Scientist: The surface our antibody Fv covers is a patch of strands and a glycine-rich loop on the hydrogenase assembly chaperone HypC/HupF from Streptosporangiaceae.

The target is: MTGPGDCPAGVCVTCSDEAVPMTVLRLVEPDLAMAGTGGAVQEVSVALVDAAVGDTVLVHAKEAIAVIAKGAGDEQA

The starting design is: VH: QVQLVQSGAEVKKPGSSVKVSCKASGYGSRNLISSWVRQAPGQGLEWIGGIQINFGYPNYNAKFQGRVTITVDKSTTTAYMELSSLRSEDTAVYFCARLILDEDDELSTVWGQGTTVTVSS VL: DIQMTQSPSSLSASVGDRVTITCKASQSISKLLAWYQQKPGKAPKFLIYAADSLDSGVPDRFSGSGSGTDFTLTISSLQPEDFATYFCQQLYDVPATFGQGTKLEIK

In silico complex, binder last:
């Protein structure tokens, strides 16, 4: 956590300028996706990136701003 | 079909640690998120935490913050959950769950068989 | 934490009956709710995601509905293999809490 001010202990997502990595779980529309953090699921805009299901995107203010890892099939699975 | 195989049962003393493994096997699927859930005897399900497999970003239930570490080795598709400073109330069956995308691109959650951890003096 | 309250805590029903189990969230969770089935001594089995989307291979006698705070799992014609405990889970916010469970016994 690097945000200034009096945010409560832990990550302050409502006050944060911090981008959060999320995994794309399902494309809802051309510009919307369901994405998950491992604990929660959100609907995010993917209008600015070329994201596919399984990719990890960096999300700021419910907008994916970068694809930071491409999803790969589990070669062993 | 993806199958999750967890490490074997553990009997532990209070104050020690336990590390449970959860290996995914099978073909034709993508593993997205690994989660851990426990069930104390005669009780319901309690979410411990989860991790994004591709990026390795964990999230925890604050109840366990500071005592739990969840990691993933994506080269082997194995997830780990380590719980430290064990107490008798940590006695439970520990399940891993895995959010996957199958060959038909449909989301599903697969569960491991469970690992019994017994904490007693 | 978001509390998930299931009703009823238990019920008995006959083969062929229509069974309804409810789950109520302490705040709106949109449609971010999953349903699970658990038989004694077994791991939970995934049934439904996003309140109403059946997992592959789940019989179509199972259905889910709801949005916001009130959610329902329905079994349209109960079968002997449906004897189990059913759990809901919210995926809206951390921690991803479960309901306390509903035990379904076959008469």
């Amino acid at each position: 956590m690097t945000g200034p001010g009096d945010c409560p202990a832990g990550v302050c997502v409502t006050c944060s300028d911090e981008a959060v990595p999320m995994t794309v779980l399902r494309l809802v529309e051309p510009d919307l996706a369901m994405a998950g953090t491992g604990g929660a699921v959100q609907e995010v805009s993917v209008a600015l990136v070329d994201a596919a299901v399984g990719d990890t995107v960096l999300v700021h203010a419910k907008e994916a701003i970068a694809v930071i890892a491409k999803g790969a099939g589990d070669e062993q699975a | 079909q993806v199958q999750l195989v967890q490490s074997g049962a553990e009997v532990k003393k209070p104050g020690s640690s336990v590390k449970v493994s959860c290996k995914a096997s099978g073909y034709g699927s993508r593993n997205l998120i690994s989660s851990w859930v426990r069930q104390a005897p005669g009780q319901g399900l309690e979410w411990i935490g989860g991790i994004q497999i591709n990026f390795g970003y964990p999230n925890y239930n604050a109840k366990f913050q500071g005592r739990v570490t969840i990691t993933v080795d994506k080269s082997t598709t194995t997830a780990y959950m380590e719980l430290s400073s064990l107490r008798s109330e940590d006695t439970a069956v520990y399940f891993c769950a895995r959010l996957i995308l199958d060959e038909d691109d449909e989301l599903s959650t697969v569960w491991g068989q469970g690992t019994t951890v017994t904490v007693s003096s | 934490d978001i509390q998930m309250t299931q009703s009823p805590s238990s019920l008995s029903a006959s083969v062929g009956d229509r069974v309804t189990i409810t789950c109520k969230a302490s705040q709106s969770i949109s449609k971010l709710l999953a349903w699970y089935q658990q038989k004694p001594g077994k791991a939970p089995k995934f049934l439904i995601y996003a309140a109403d989307s059946l997992d592959s291979g789940v019989p179509d006698r199972f259905s889910g509905s709801g949005s916001g705070t009130d959610f329902t799992l329905t079994i349209s014609s109960l079968q002997p293999e449906d004897f189990a405990t059913y759990f809901c889970q919210q995926l809206y916010d951390v921690p991803a809490t479960f309901g306390q469970g509903t035990k379904l016994e076959i008469k």

Colleague: Every structure and binding outcome here is predicted rather than measured. HC and LC mark the binder's heavy and light chains, each numbered sequentially; unprefixed residues are the target's.

Scientist: HC R30 hydrogen-bonds to the V53 backbone and touches A72 and G73, while HC T109 has no stable contact. What do HC R30A and HC T109I do?

Colleague: The pair ranks higher and becomes the incumbent, the design we build on. Neither new residue holds the target, but HC N59 gains a hydrogen bond to the G38 backbone, so the benefit may be indirect.

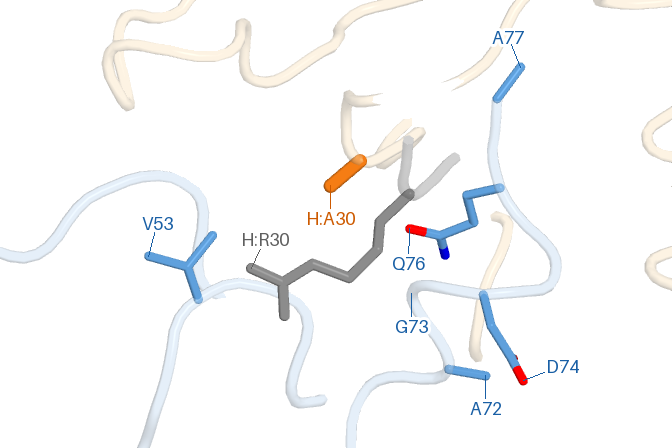
HC R30A near V53, A72 and G73, with the old side chain gray, the new orange and target residues blue. Dashes in these pictures mark polar contacts in a single prediction; the text counts only contacts that most of the models share.

Scientist: How about HC L32W with HC F55L? The leucine rests on T23 and L25, the phenylalanine on P21, T56 and I68.

Colleague: Predicted affinity is far lower, and no reliable pose emerges. Tryptophan may crowd its site, or leucine may underfill the ring's.

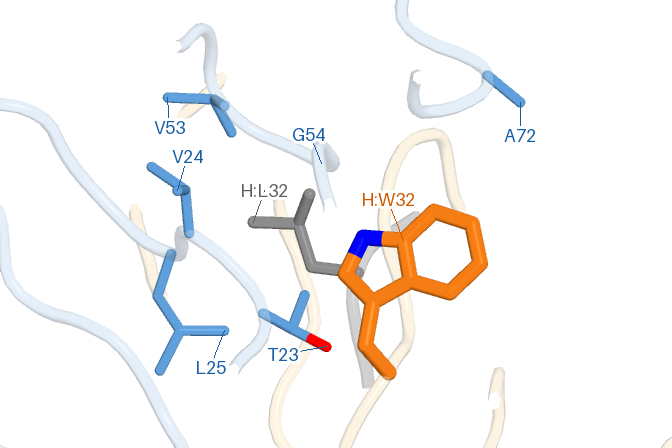
HC L32W beside T23 and L25.

Scientist: And HC N31L with HC I33Y? Only the isoleucine has steady contacts, at G36 and G38.

Colleague: That is expected to hurt badly. The binder cannot be placed with confidence; perhaps tyrosine is too bulky against the glycine loop.

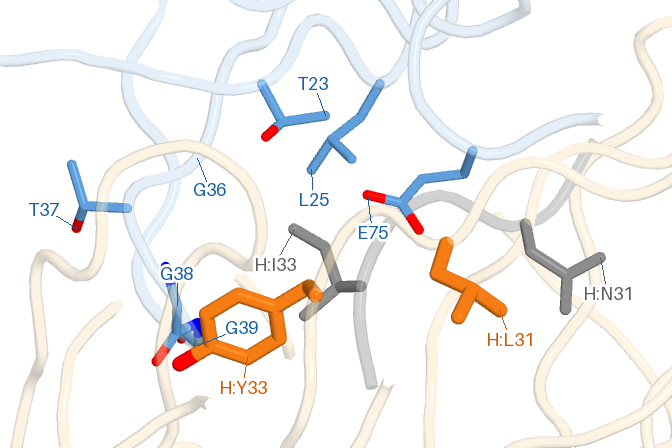
HC I33Y and HC N31L with G36, T37 and G38.

Scientist: This round combines HC Y27V, HC G50Y and HC I53T. The tyrosine grazes A77, the glycine grazes G38, and the isoleucine has no regular partner.

Colleague: It ranks far lower, without a dependable pose. A ring replacing glycine could collide with the loop, though no replacement is isolated.

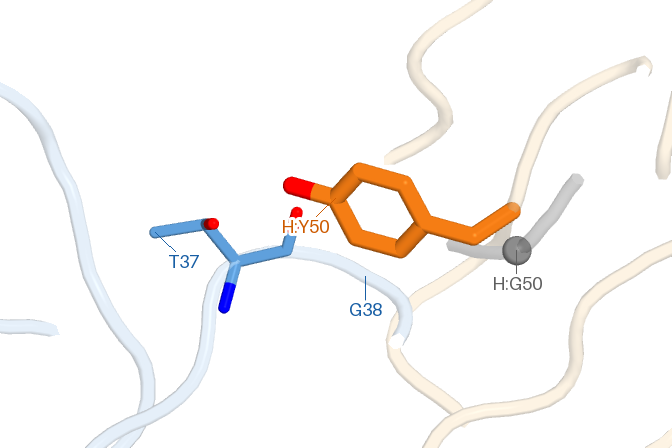
HC G50Y next to T37 and G38.

Scientist: What about HC I33D, at the G36 and G38 contact, with HC F55W, over P21, T56 and I68?

Colleague: The predicted effect is strongly negative, and the pose is uncertain. Burying a charge could be costly, as could enlarging the ring.

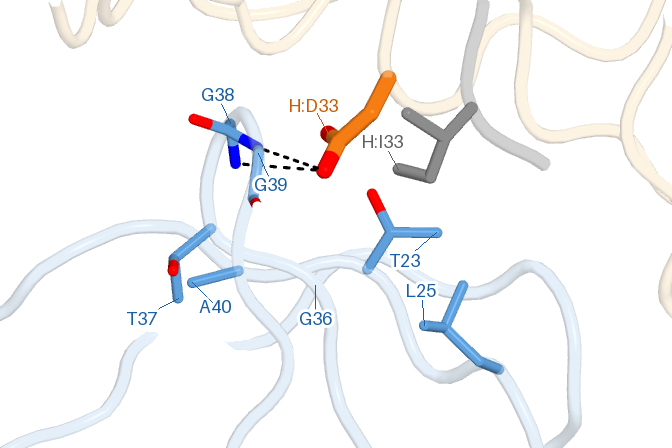
HC I33D by G36 and G38.

Scientist: Take HC S29A, HC F55Y and LC S30E. Neither serine has a lasting contact; the phenylalanine covers P21, T56 and I68.

Colleague: Predicted affinity is higher, and all three carry forward. Tyrosine keeps the same packing, and HC Q52 regains a hydrogen bond to the T23 backbone. Preserving the ring's shape probably suits this patch, but the source of the gain is unclear.

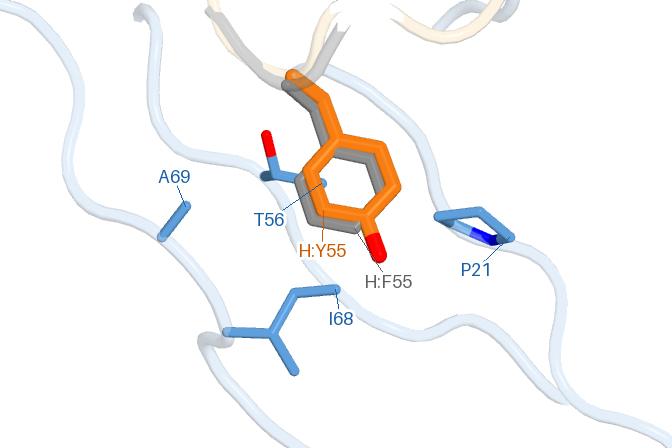
HC F55Y against P21, T56 and I68.

Scientist: LC V94 sits on G39, which LC A96 only brushes. What happens with LC V94I and LC A96S?

Colleague: The ranking is about level, so the incumbent stays. Both contacts persist and HC I33 picks up G36; these modest changes seem to offer the loop little.

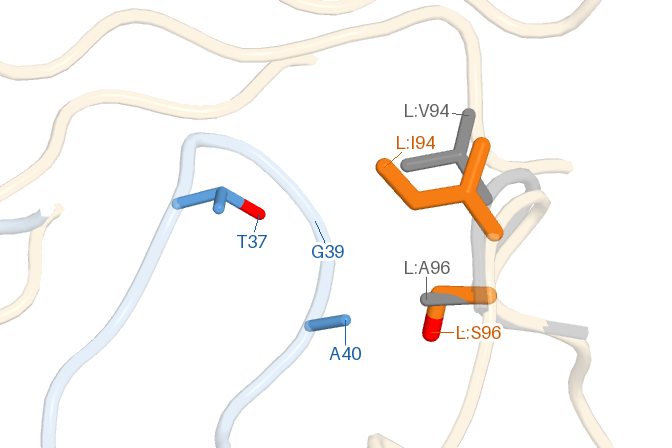
LC V94I and LC A96S around G39.

Scientist: And LC S53E with LC V94E? The serine has no steady partner, and the valine lies on G39.

Colleague: The predicted effect is positive, making this the incumbent. LC E53 forms a salt bridge with R26, while LC E94 keeps the packing and hydrogen-bonds to T37 and the G39 backbone. Either glutamate could help by reaching a polar partner.

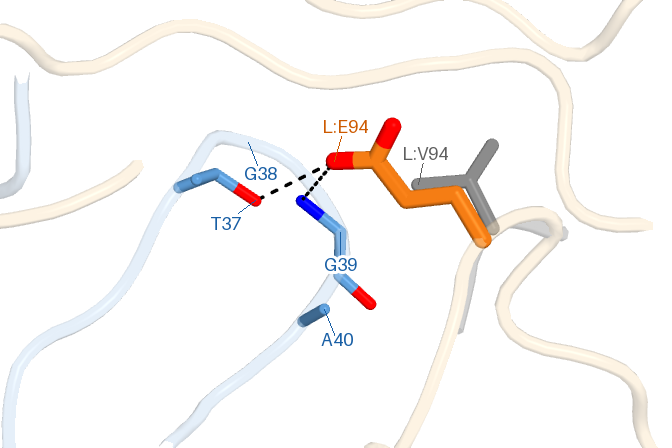
LC V94E with T37 and G39.

Scientist: Next come HC Y27V, HC A29E and LC A96N. Of those positions, only LC A96 now holds a contact, with G39.

Colleague: Predicted affinity is essentially unchanged, and none is kept. LC N96 bonds to the G39 backbone, but LC E94 trades its side-chain hydrogen bonds for a backbone one, so gains and losses may cancel.

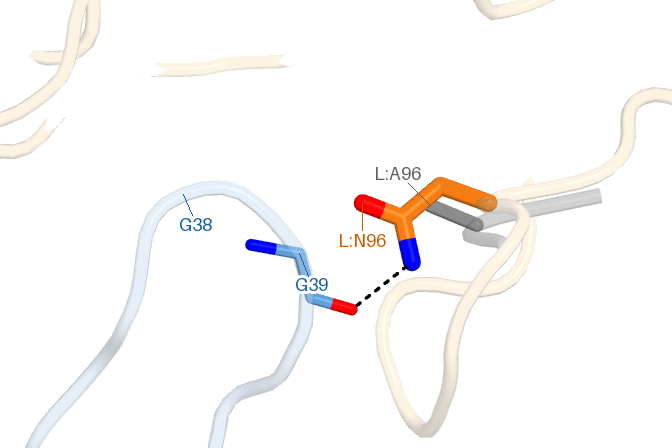
LC A96N beside G38 and G39.

Scientist: What of HC I33S, HC N54M and LC E30W? The isoleucine meets G38, the asparagine hydrogen-bonds to T56 and the K70 backbone, and the glutamate skims K62.

Colleague: They rank far lower, with no trustworthy pose. Methionine cannot reproduce those bonds and serine offers less packing; either might explain it.

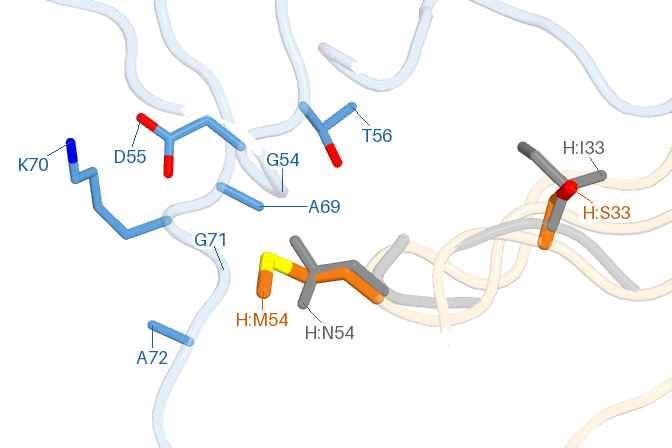
HC N54M and HC I33S, overlaid on the earlier pose, with T56 and K70.

Scientist: Consider HC Q52D with LC E94A. The glutamine bonds to the P21 and T23 backbones and the T23 side chain, and touches M22 and T37. The glutamate bonds to T37 and G39.

Colleague: Predicted affinity falls sharply. The binder shifts, leaving HC D52 just brushing T23 and LC A94 grazing A40. Both probably lack the reach for the old bonds, and alanine has no polar group.

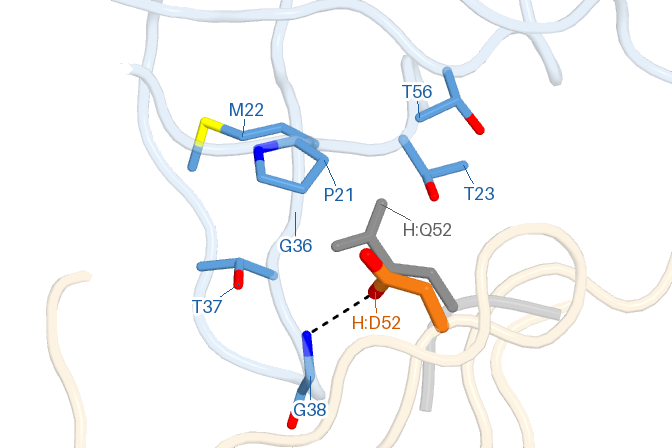
HC Q52D among P21, M22 and T23.

Scientist: How do HC L101P and LC E94D fare? The leucine lightly contacts L25 and V53; the glutamate holds T37 and G39.

Colleague: They are expected to hurt. Proline has no steady contact, and aspartate keeps T37 but swaps G39 for the A40 backbone. HC N54 also loses its T56 bond. Shorter reach or an altered CDR-H3 shape could be responsible.

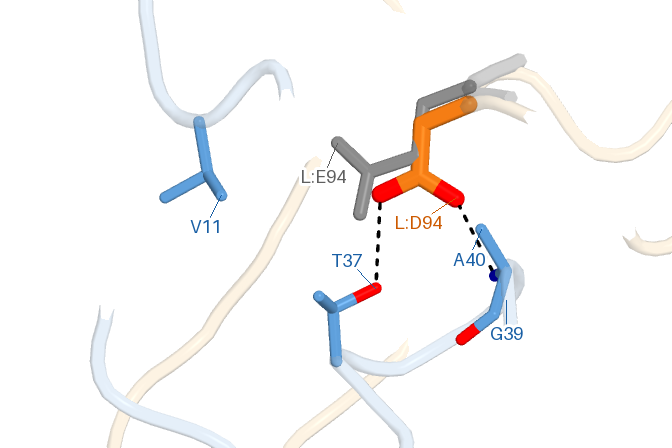
LC E94D near T37, G39 and A40, with the old binder overlaid on the new pose.

Scientist: Suppose HC Q52D comes with HC I100L and LC L91Y. The glutamine bonds to P21 and T23, the isoleucine lacks a partner, and the leucine pairs backbones with V41.

Colleague: That ranks far lower. In a shifted pose, HC D52 bonds to T56 instead, while LC Y91 keeps its bond and packs against V41. Both aspartate variants shift, suggesting that glutamine anchors the binder.

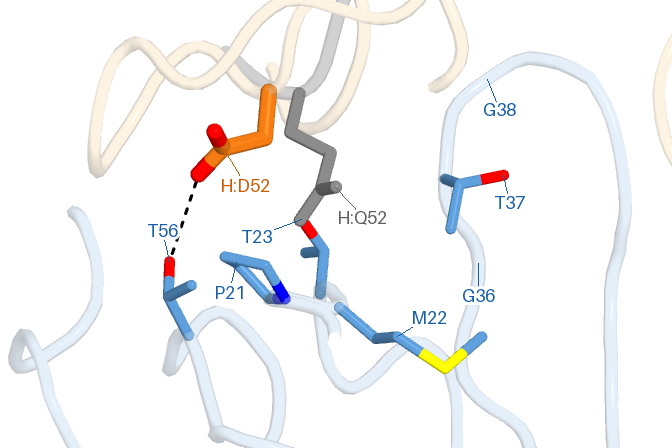
HC Q52D with P21, T23 and T56.

Scientist: What about HC G50S, LC L32W and LC E53Y? Currently these graze G38, touch V41 and form the R26 salt bridge, respectively.

Colleague: The predicted effect is neutral, so the incumbent remains. Serine bonds to the G38 backbone, tryptophan spreads across M34, V41, Q42 and E43, and tyrosine hydrogen-bonds to R26. Losing the salt bridge and HC N59's hold on G38 may offset this.

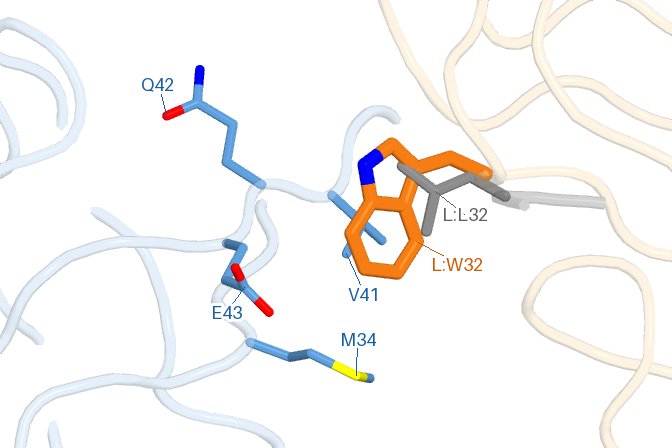
LC L32W by M34, V41, Q42 and E43.

Scientist: And HC Y55N with LC L91T? The tyrosine covers P21, T56 and I68; the leucine has that V41 backbone bond.

Colleague: They rank alongside the incumbent, which stays. Threonine keeps the backbone bond, HC N55 bonds to T56, and HC N54 switches from T56 and K70 to G54. Polar contacts may compensate for the missing ring.

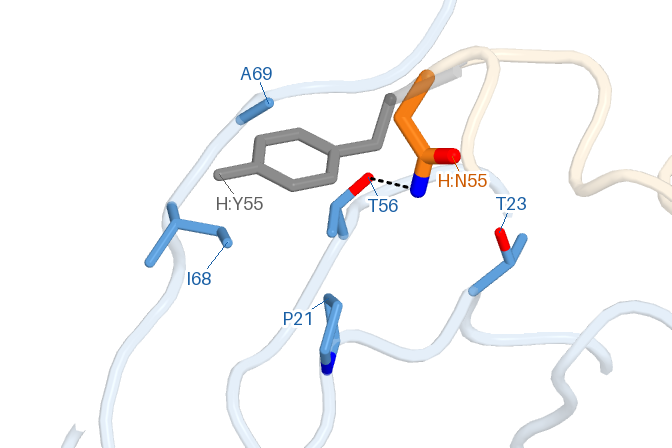
HC Y55N near P21, T56 and I68.

Scientist: HC A30 makes no stable contact, and LC L91 bonds to V41. What do HC A30K and LC L91V bring?

Colleague: No real change in predicted affinity, so neither is adopted. Lysine skims V53 and A72 through D74, probably too loosely to matter. Valine retains the bond and adds packing on V41.

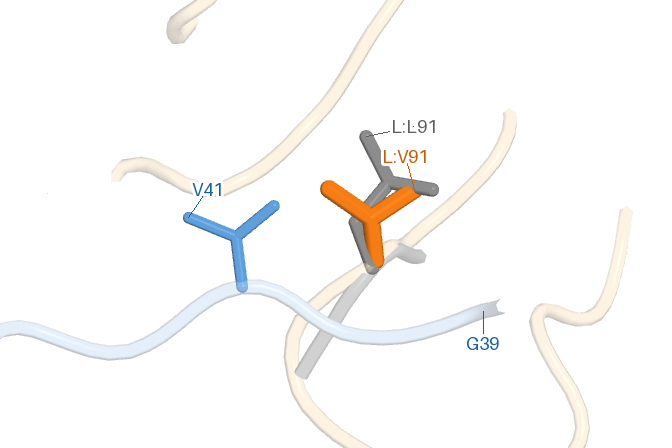
LC L91V beside G39 and V41.

Scientist: From those same contacts, what about HC A30R and LC L91V, plus HC N31D at another unengaged position?

Colleague: It is again a tie, and the incumbent stands. Arginine grazes V53, G73 and D74, aspartate finds no partner, and valine behaves as before. A backbone bond presumably depends little on the side chain.

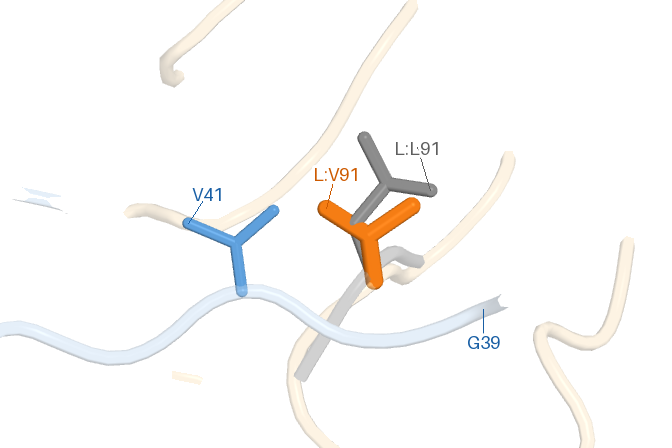
LC L91V with G39 and V41.

Scientist: Which design is best overall?

Colleague: The one carrying HC S29A, HC R30A, HC F55Y, HC T109I, LC S30E, LC S53E and LC V94E. It ranks far higher than the start, with a confidently predicted interface.

Its sequence is: VH: QVQLVQSGAEVKKPGSSVKVSCKASGYGAANLISSWVRQAPGQGLEWIGGIQINYGYPNYNAKFQGRVTITVDKSTTTAYMELSSLRSEDTAVYFCARLILDEDDELSIVWGQGTTVTVSS VL: DIQMTQSPSSLSASVGDRVTITCKASQSIEKLLAWYQQKPGKAPKFLIYAADELDSGVPDRFSGSGSGTDFTLTISSLQPEDFATYFCQQLYDEPATFGQGTKLEIK

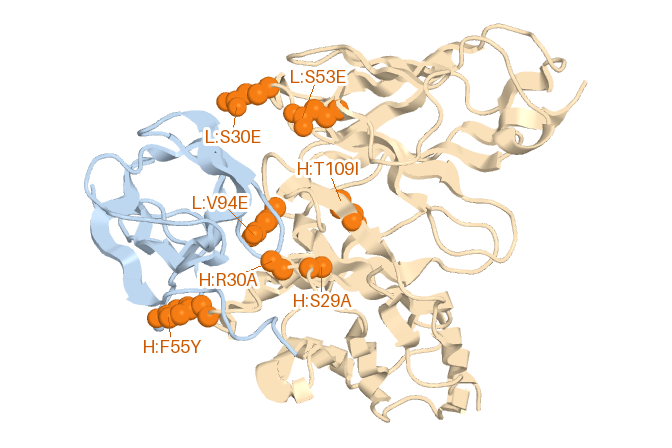
The final complex, with the target pale blue, the binder pale orange and changed side chains as orange spheres.

Scientist: So what does this target want from a binder?

Colleague: Along the strands, the predictions favor HC Q52, an amide long enough to bond with P21 and T23, and leucines around L25 (HC L32, HC L99 and HC L107). HC N54 bonds to T56 and K70, while HC Y55 covers P21 and I68, although a variant with asparagine there ties.

At the glycine loop, they favor HC I33 and HC N59 against G38. The glutamates LC E53 and LC E94, which arrive together, engage R26 and the T37 to G39 stretch. LC position 91 holds V41 through its backbone and tolerates leucine, valine or threonine.

They argue against aspartate at HC 52, shortening LC E94, large rings at HC 32 or HC 50, and replacing HC I33 or HC N54. Each warning is an inference, since those replacements all come with others.